# Fitting a nanobody to a Streptomyces helix-turn-helix regulator

How does a binder grip a surface where oily side chains sit among charges of both signs? It has to cover the oily ones without stranding a charge, while finding partners for exposed backbone. That is the problem posed by this site on a helix-turn-helix transcriptional regulator from Streptomyces, and the binder here is a nanobody. Every structure and every verdict on binding below is predicted by computer, and none has been measured.

Target: MTTLSLMAPHVYALYREAADRRRPPVRLTLRELEVLRCVARGMTTPQIAEQLVVSRSTVRKHLENAFSRLGVSSRTAALARVFPEHDAP

Starting nanobody: DVQLQASGGGSVQAGGSLRLSCVASQNLAPSAELGWYRQVPGSQRERVALILNPILFYAGSVEGRFTISRDNAKNSIYLQMNNLKPEDSAVYYCRAADEREYWGQGTQVTVSS

Residues are numbered sequentially along each chain, not by an antibody scheme.

At the start, the binder's CDR2 loop supplies most of the contact. Its L56 and Y58 form backbone hydrogen bonds along the target's V26 to L30, a stretch containing a short strand, while its L50, L52, I55 and F57 rest on nonpolar side chains. The binder's E33, in CDR1, makes a salt bridge with target R37, and its framework R47 makes another with target E34.

Each candidate carries one edit and is compared with the template, the best design so far.

## S31F

What happens when a small polar residue in CDR1 becomes aromatic? S31F gives a poorer predicted binder. The serine only grazes target H86, and with phenylalanine the complex cannot be modelled with confidence. So slight a contact does little to explain the loss. The starting design remains the template.

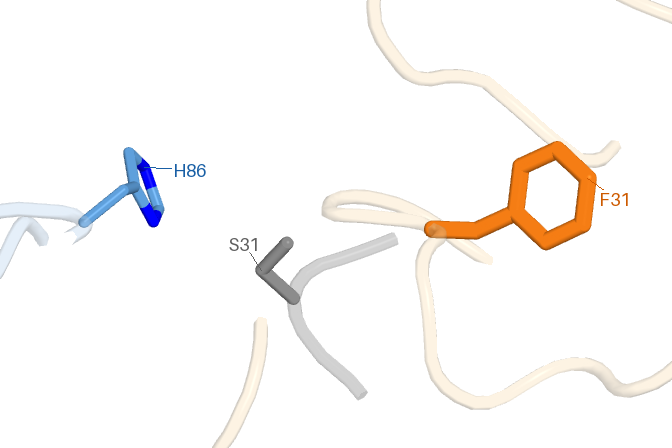
S31F near target H86, with the variant laid onto the earlier pose, the old side chain in gray, the new one in orange and the target in blue. Only one of the repeated predictions is pictured each time, with dashes for its possible hydrogen bonds; the text follows the consensus of the predictions, so the two can differ.

## F57L

Can leucine stand in for a ring in CDR2? Predicted binding is weaker with F57L. The phenylalanine lies against target L28, L30 and L33, whereas the candidate finds no reliable placement. Leucine is also oily, but it probably covers too little of this patch.

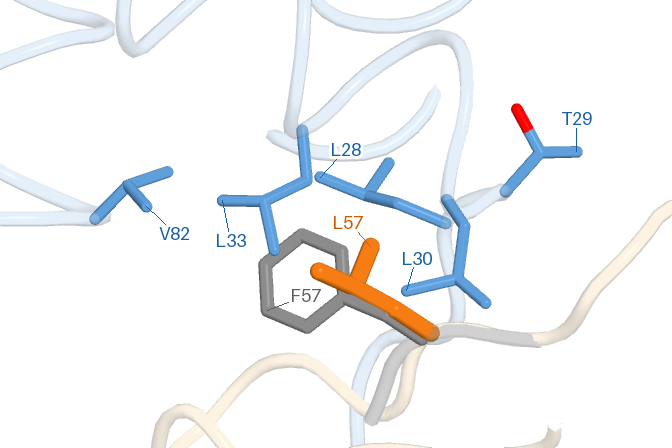
F57L overlaid on the earlier pose, with target L28, T29, L30, L33 and V82.

## Y58T

How does threonine fare in place of the neighboring tyrosine? Y58T is inferior by the score. The tyrosine rests on target R27 and forms backbone hydrogen bonds with L28 and L30; with threonine, the docking becomes uncertain. Threonine could make the same backbone bonds, so the missing ring is the likelier cause.

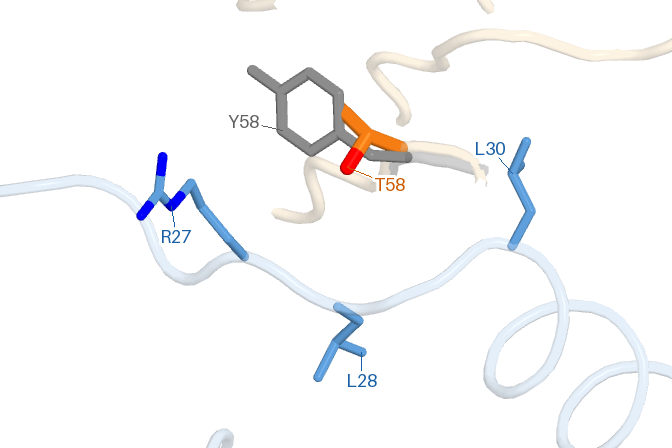
Y58T overlaid on the earlier pose, with target R27, L28 and L30.

## I55D

What does a negative charge do at position 55? I55D makes a poorer predicted binder. The isoleucine nestles among target V26, L28 and V82, and the aspartate version has no dependable binding mode. Burying a carboxylate among these hydrocarbons would probably cost it water and offer little in return.

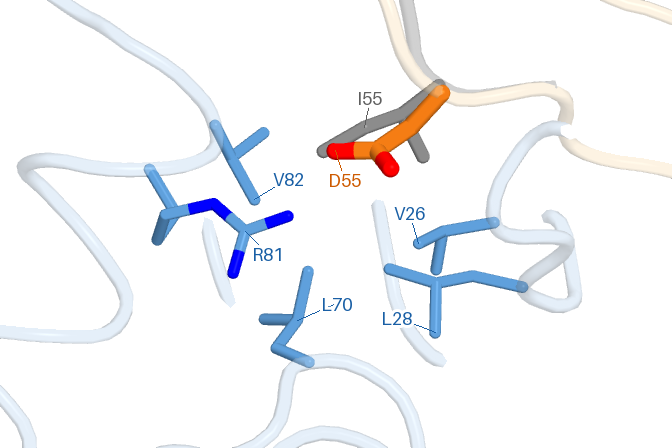
I55D overlaid on the earlier pose, with target V26, L28, L70, R81 and V82.

## L52R

And a positive charge at position 52, also in CDR2? With L52R, predicted binding is stronger, and this candidate becomes the template. The leucine touches target L33. Arginine instead lies against F83, hydrogen-bonds to the backbone of V82 and forms a salt bridge with E85, while the binder's I55 gains contact with target L70. These additions appear to outweigh having the like charge of target R37 nearby.

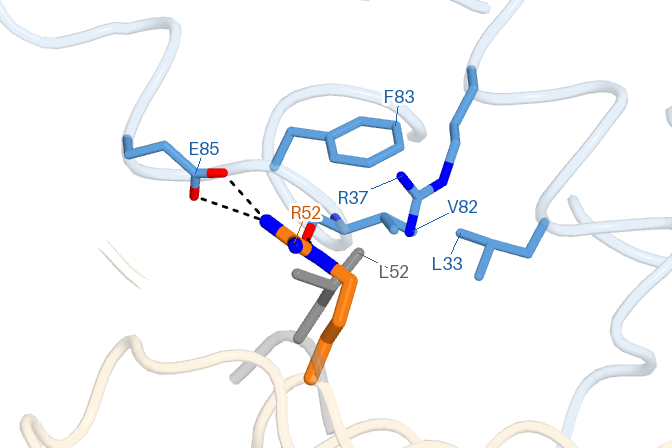
L52R with target L33, R37, V82, F83 and E85.

## F57V

Will a short, branched side chain serve at position 57? F57V is a far poorer predicted binder. No trustworthy arrangement replaces the one in which the ring spans target L28, L30 and L33. As with leucine, the likely shortfall is nonpolar surface.

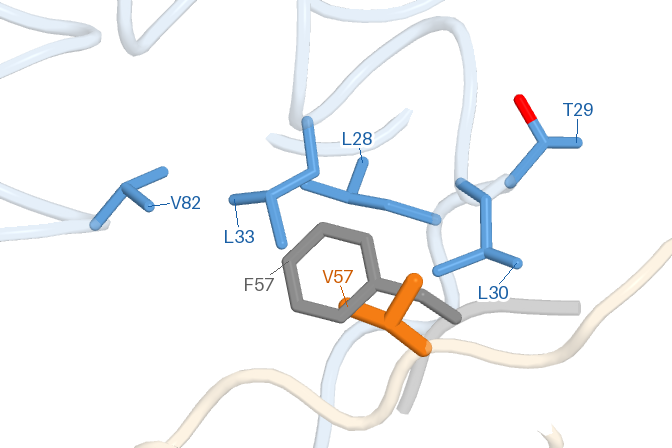
F57V with target L28, T29, L30, L33 and V82.

## R52Y

Can tyrosine take over from the new arginine? Predicted binding is much weaker with R52Y. The arginine engages target V82, F83 and E85, but the tyrosine candidate cannot be placed with any assurance. A rigid, uncharged ring offers no salt bridge and may fit this spot badly.

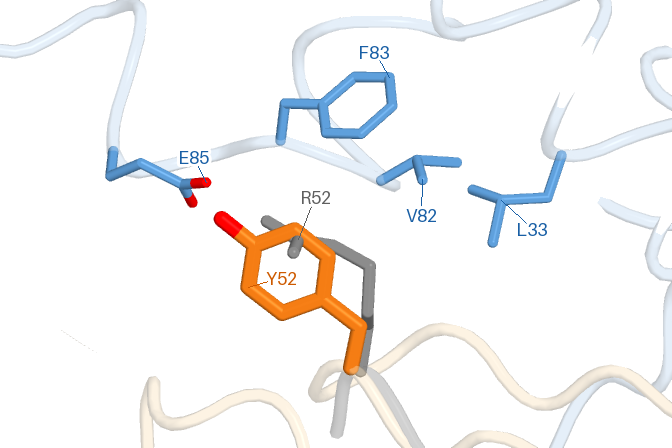
R52Y overlaid on the earlier pose, with target L33, V82, F83 and E85.

## L50F

What comes of enlarging the leucine at the start of CDR2? L50F is markedly inferior by the score. The leucine meets target L30, and with phenylalanine no convincing complex emerges. Both are hydrophobic, which points to size or shape as the trouble.

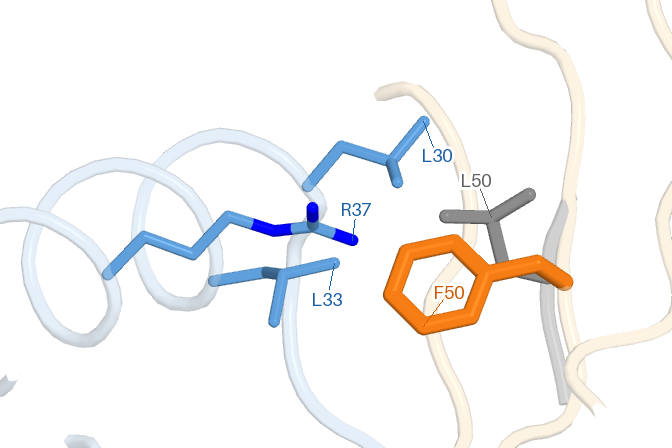
L50F overlaid on the earlier pose, with target L30, L33 and R37.

## P54G

What if CDR2 trades a rigid proline for a flexible glycine? P54G yields a better predicted binder and is carried forward with L52R. Either residue only brushes target P25 and V26, so the changes lie elsewhere. The binder's N53 now meets target P84 and its L56 meets target R27, although R52 loses its salt bridge to E85. Glycine may let the loop settle more comfortably on the surface.

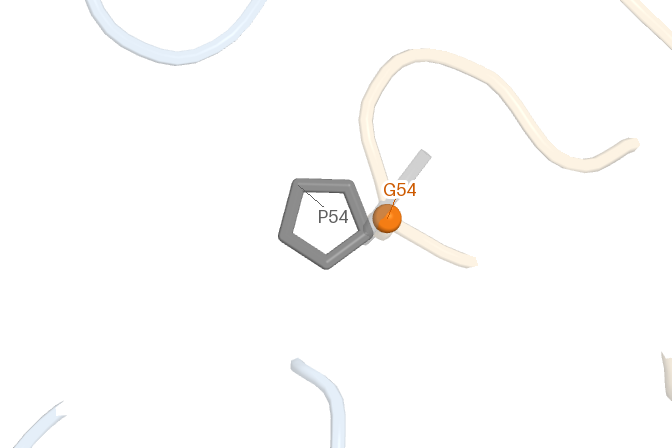
P54G, with no target residue close enough to be drawn.

## A59Y

How is tyrosine received at position 59, toward the end of CDR2? A59Y leaves predicted binding far weaker. The alanine scarcely reaches target L30, and the tyrosine version has no credible docking. There may be too little room for a ring beside the paired backbones.

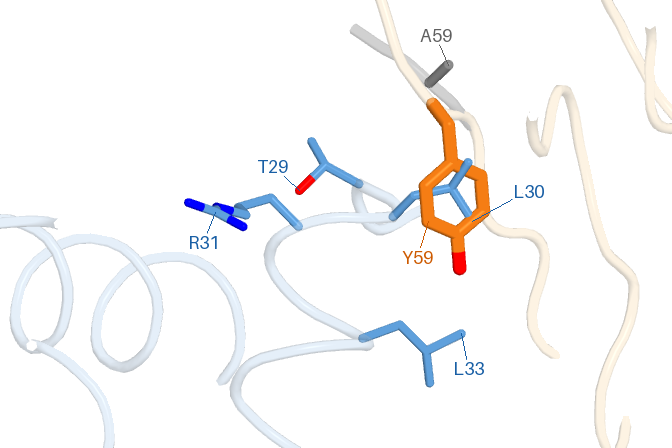
A59Y overlaid on the earlier pose, with target T29, L30, R31 and L33.

## A59N

What about asparagine in the same place? A59N leaves predicted binding about level, so the template keeps alanine. Like alanine, asparagine makes only glancing contact with target L30. The position seems to tolerate a modest polar group without making use of it.

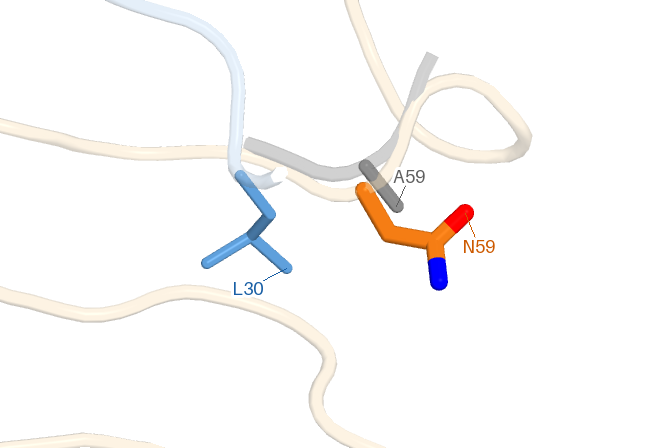
A59N with target L30.

## R52K

Does it matter which basic residue occupies position 52? R52K scores about the same, and arginine stays. Lysine keeps the contact with target F83, forms a salt bridge with E85 and avoids the close approach to R37. However, it lacks the hydrogen bond to V82, and the binder's I55 loses touch with target R81. The gains and losses apparently cancel.

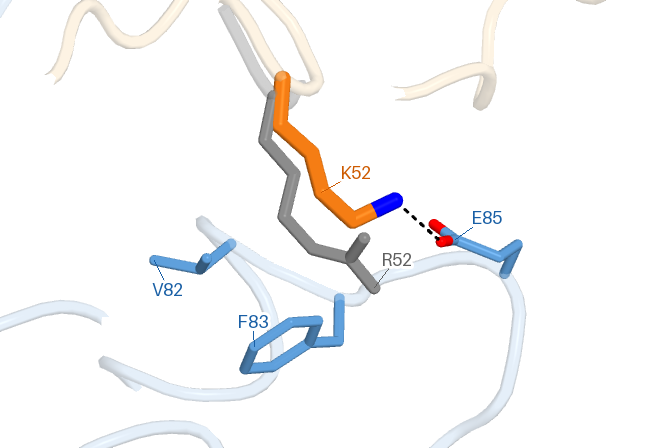
R52K with target V82, F83 and E85, the old binder laid onto the new pose.

## L50Y

How does a ring bearing a hydroxyl do at position 50? L50Y is a much poorer predicted binder. Where leucine sits against target L30, tyrosine leaves the position of the whole nanobody in doubt. Together with phenylalanine, this suggests a space too tight for aromatics.

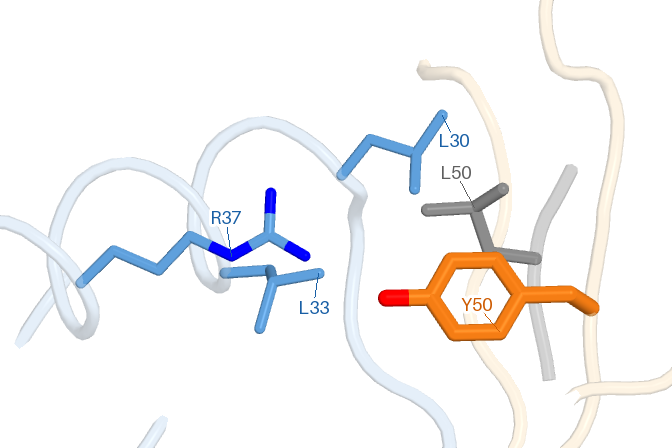
L50Y overlaid on the earlier pose, with target L30, L33 and R37.

## S31F

What does this CDR1 edit do on a template carrying L52R+P54G? Here S31F is superior by the score and joins the template. The serine skims target H86, and the phenylalanine has no lasting contact with the target, but the binder's R52 regains its salt bridge to E85. Any benefit is presumably indirect, and the contacts do not explain how it arises. The same edit hurts the starting design, so its value depends on the surrounding sequence.

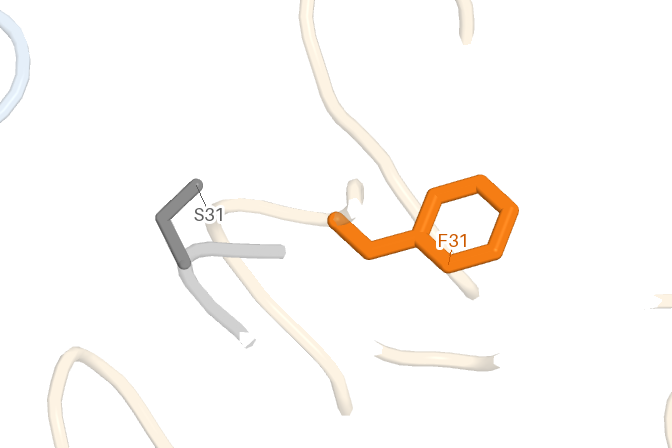
S31F, with the old binder laid onto the new pose and no target residue close enough to be drawn.

## L56P

What does proline bring to position 56 in CDR2? Predicted binding becomes far weaker with L56P. The leucine touches target P25 and R27 and forms backbone hydrogen bonds with V26 and L28; the proline candidate has no well-defined fit. Proline lacks a backbone NH and restricts the chain's shape, so it probably disrupts this pairing.

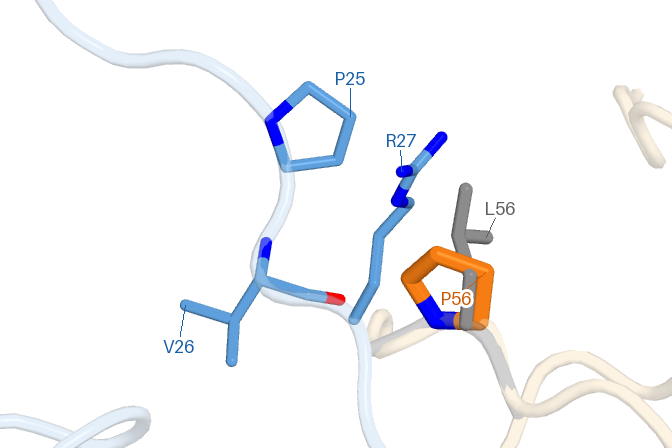
L56P overlaid on the earlier pose, with target P25, V26 and R27.

## R52L

How does the original leucine compare in the present template? R52L is the poorer predicted binder. Leucine touches target L33 and F83 but gives up the hydrogen bond to V82 and the salt bridge to E85. The binder's N53 shifts its hydrogen bond from the backbone of target R81 to that of V82, its I55 leaves R81, and its F57 picks up target T29. Oily contact alone seems not to match what a long, basic side chain offers here.

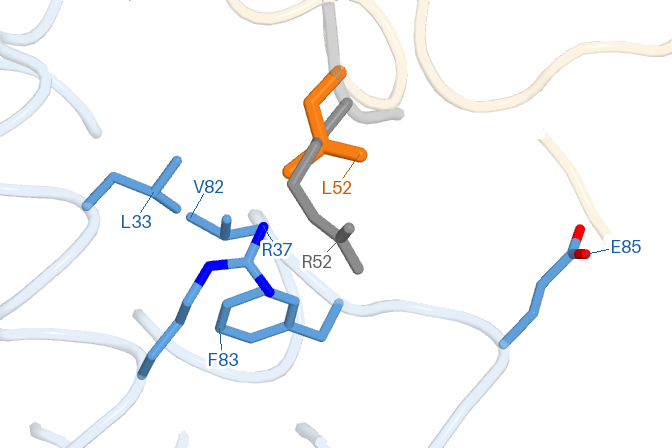
R52L with target L33, R37, V82, F83 and E85.

## L50Y

What does tyrosine at position 50 do now that the binder has F31? L50Y again gives much weaker predicted binding. Leucine's contact with target L30 gives way to an unresolved complex, consistent with crowding that the CDR1 edit does not relieve.

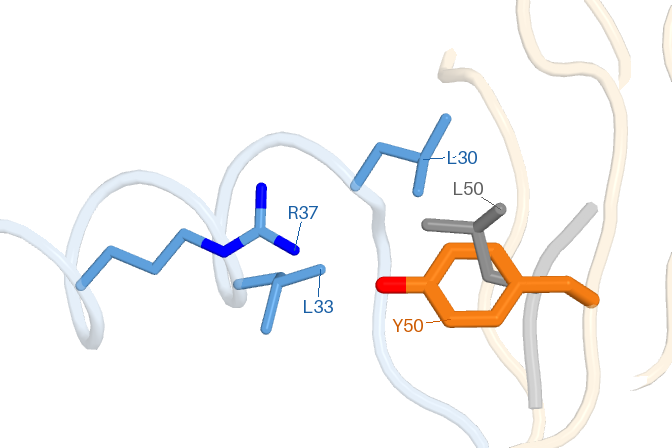
L50Y overlaid on the earlier pose, with target L30, L33 and R37.

## Y58G

What happens if position 58 has no side chain? Y58G is inferior by the score. Glycine keeps the backbone hydrogen bond to target L28 but loses both the bond to L30 and the tyrosine's contact with R27. Read alongside threonine, this suggests that the ring helps hold the backbones together.

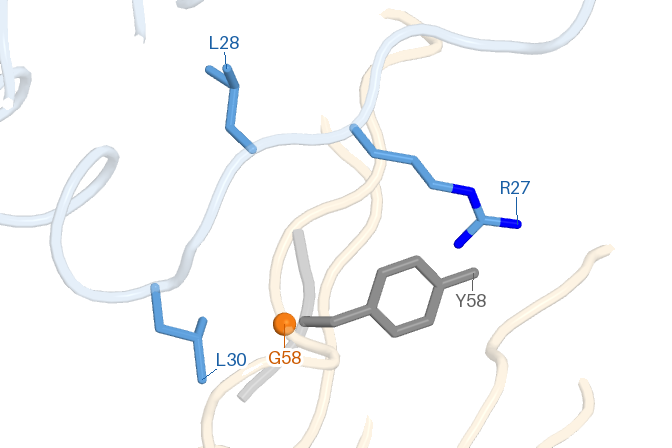
Y58G with target R27, L28 and L30.

## A32S

What difference does a hydroxyl make at position 32 in CDR1? A32S leaves predicted binding essentially unchanged and is not kept. Alanine and serine both sit at the very edge of contact with target E85, and the hydroxyl finds no evident partner on the target.

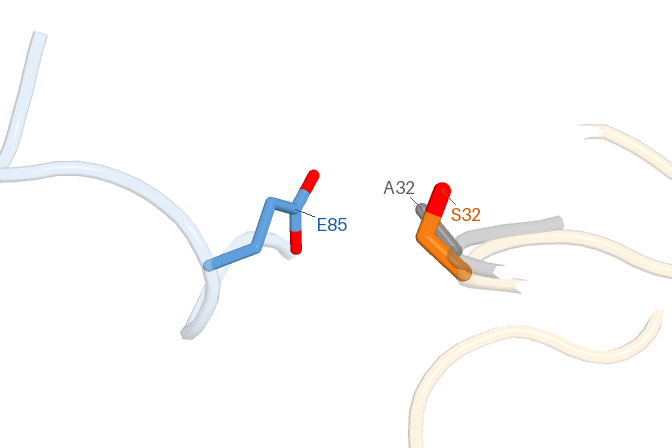
A32S with target E85.

## The resulting design

The best design overall carries S31F+L52R+P54G. It is a far better predicted binder than the starting nanobody, and its interface is modelled with confidence.

Final nanobody: DVQLQASGGGSVQAGGSLRLSCVASQNLAPFAELGWYRQVPGSQRERVALIRNGILFYAGSVEGRFTISRDNAKNSIYLQMNNLKPEDSAVYYCRAADEREYWGQGTQVTVSS

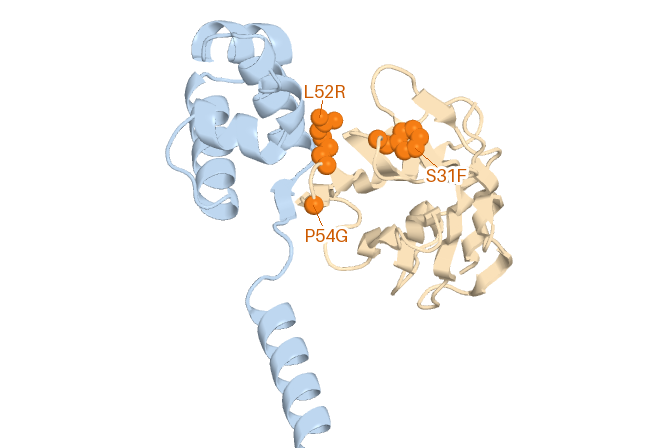
The whole final complex, with the target in pale blue, the binder in pale orange and the side chains that differ from the start as orange spheres.

## What this target wants

The predictions favor a CDR2 that pairs its backbone, through L56 and Y58, with target V26, L28 and L30. Around that pairing they favor I55 among the target's V26, L28, L70 and V82, the ring of F57 across its three leucines, the ring of Y58 on its R27, and the compact L50 against its L30.

At the binder's position 52 they prefer a long, basic side chain, arginine or lysine, able to reach target F83 and E85. Glycine at 54 helps, apparently through loop shape, while phenylalanine at 31 helps only in the edited background. The salt bridges from binder E33 and R47 to target R37 and E34 persist, as the final design also uses N53 to contact target R81 and P84, but none of these three binder positions is tested.

In the binder, the predictions argue against aromatic rings at 50, tyrosine at 52 or 59, aspartate at 55, proline at 56, and smaller replacements for the rings at 57 and 58.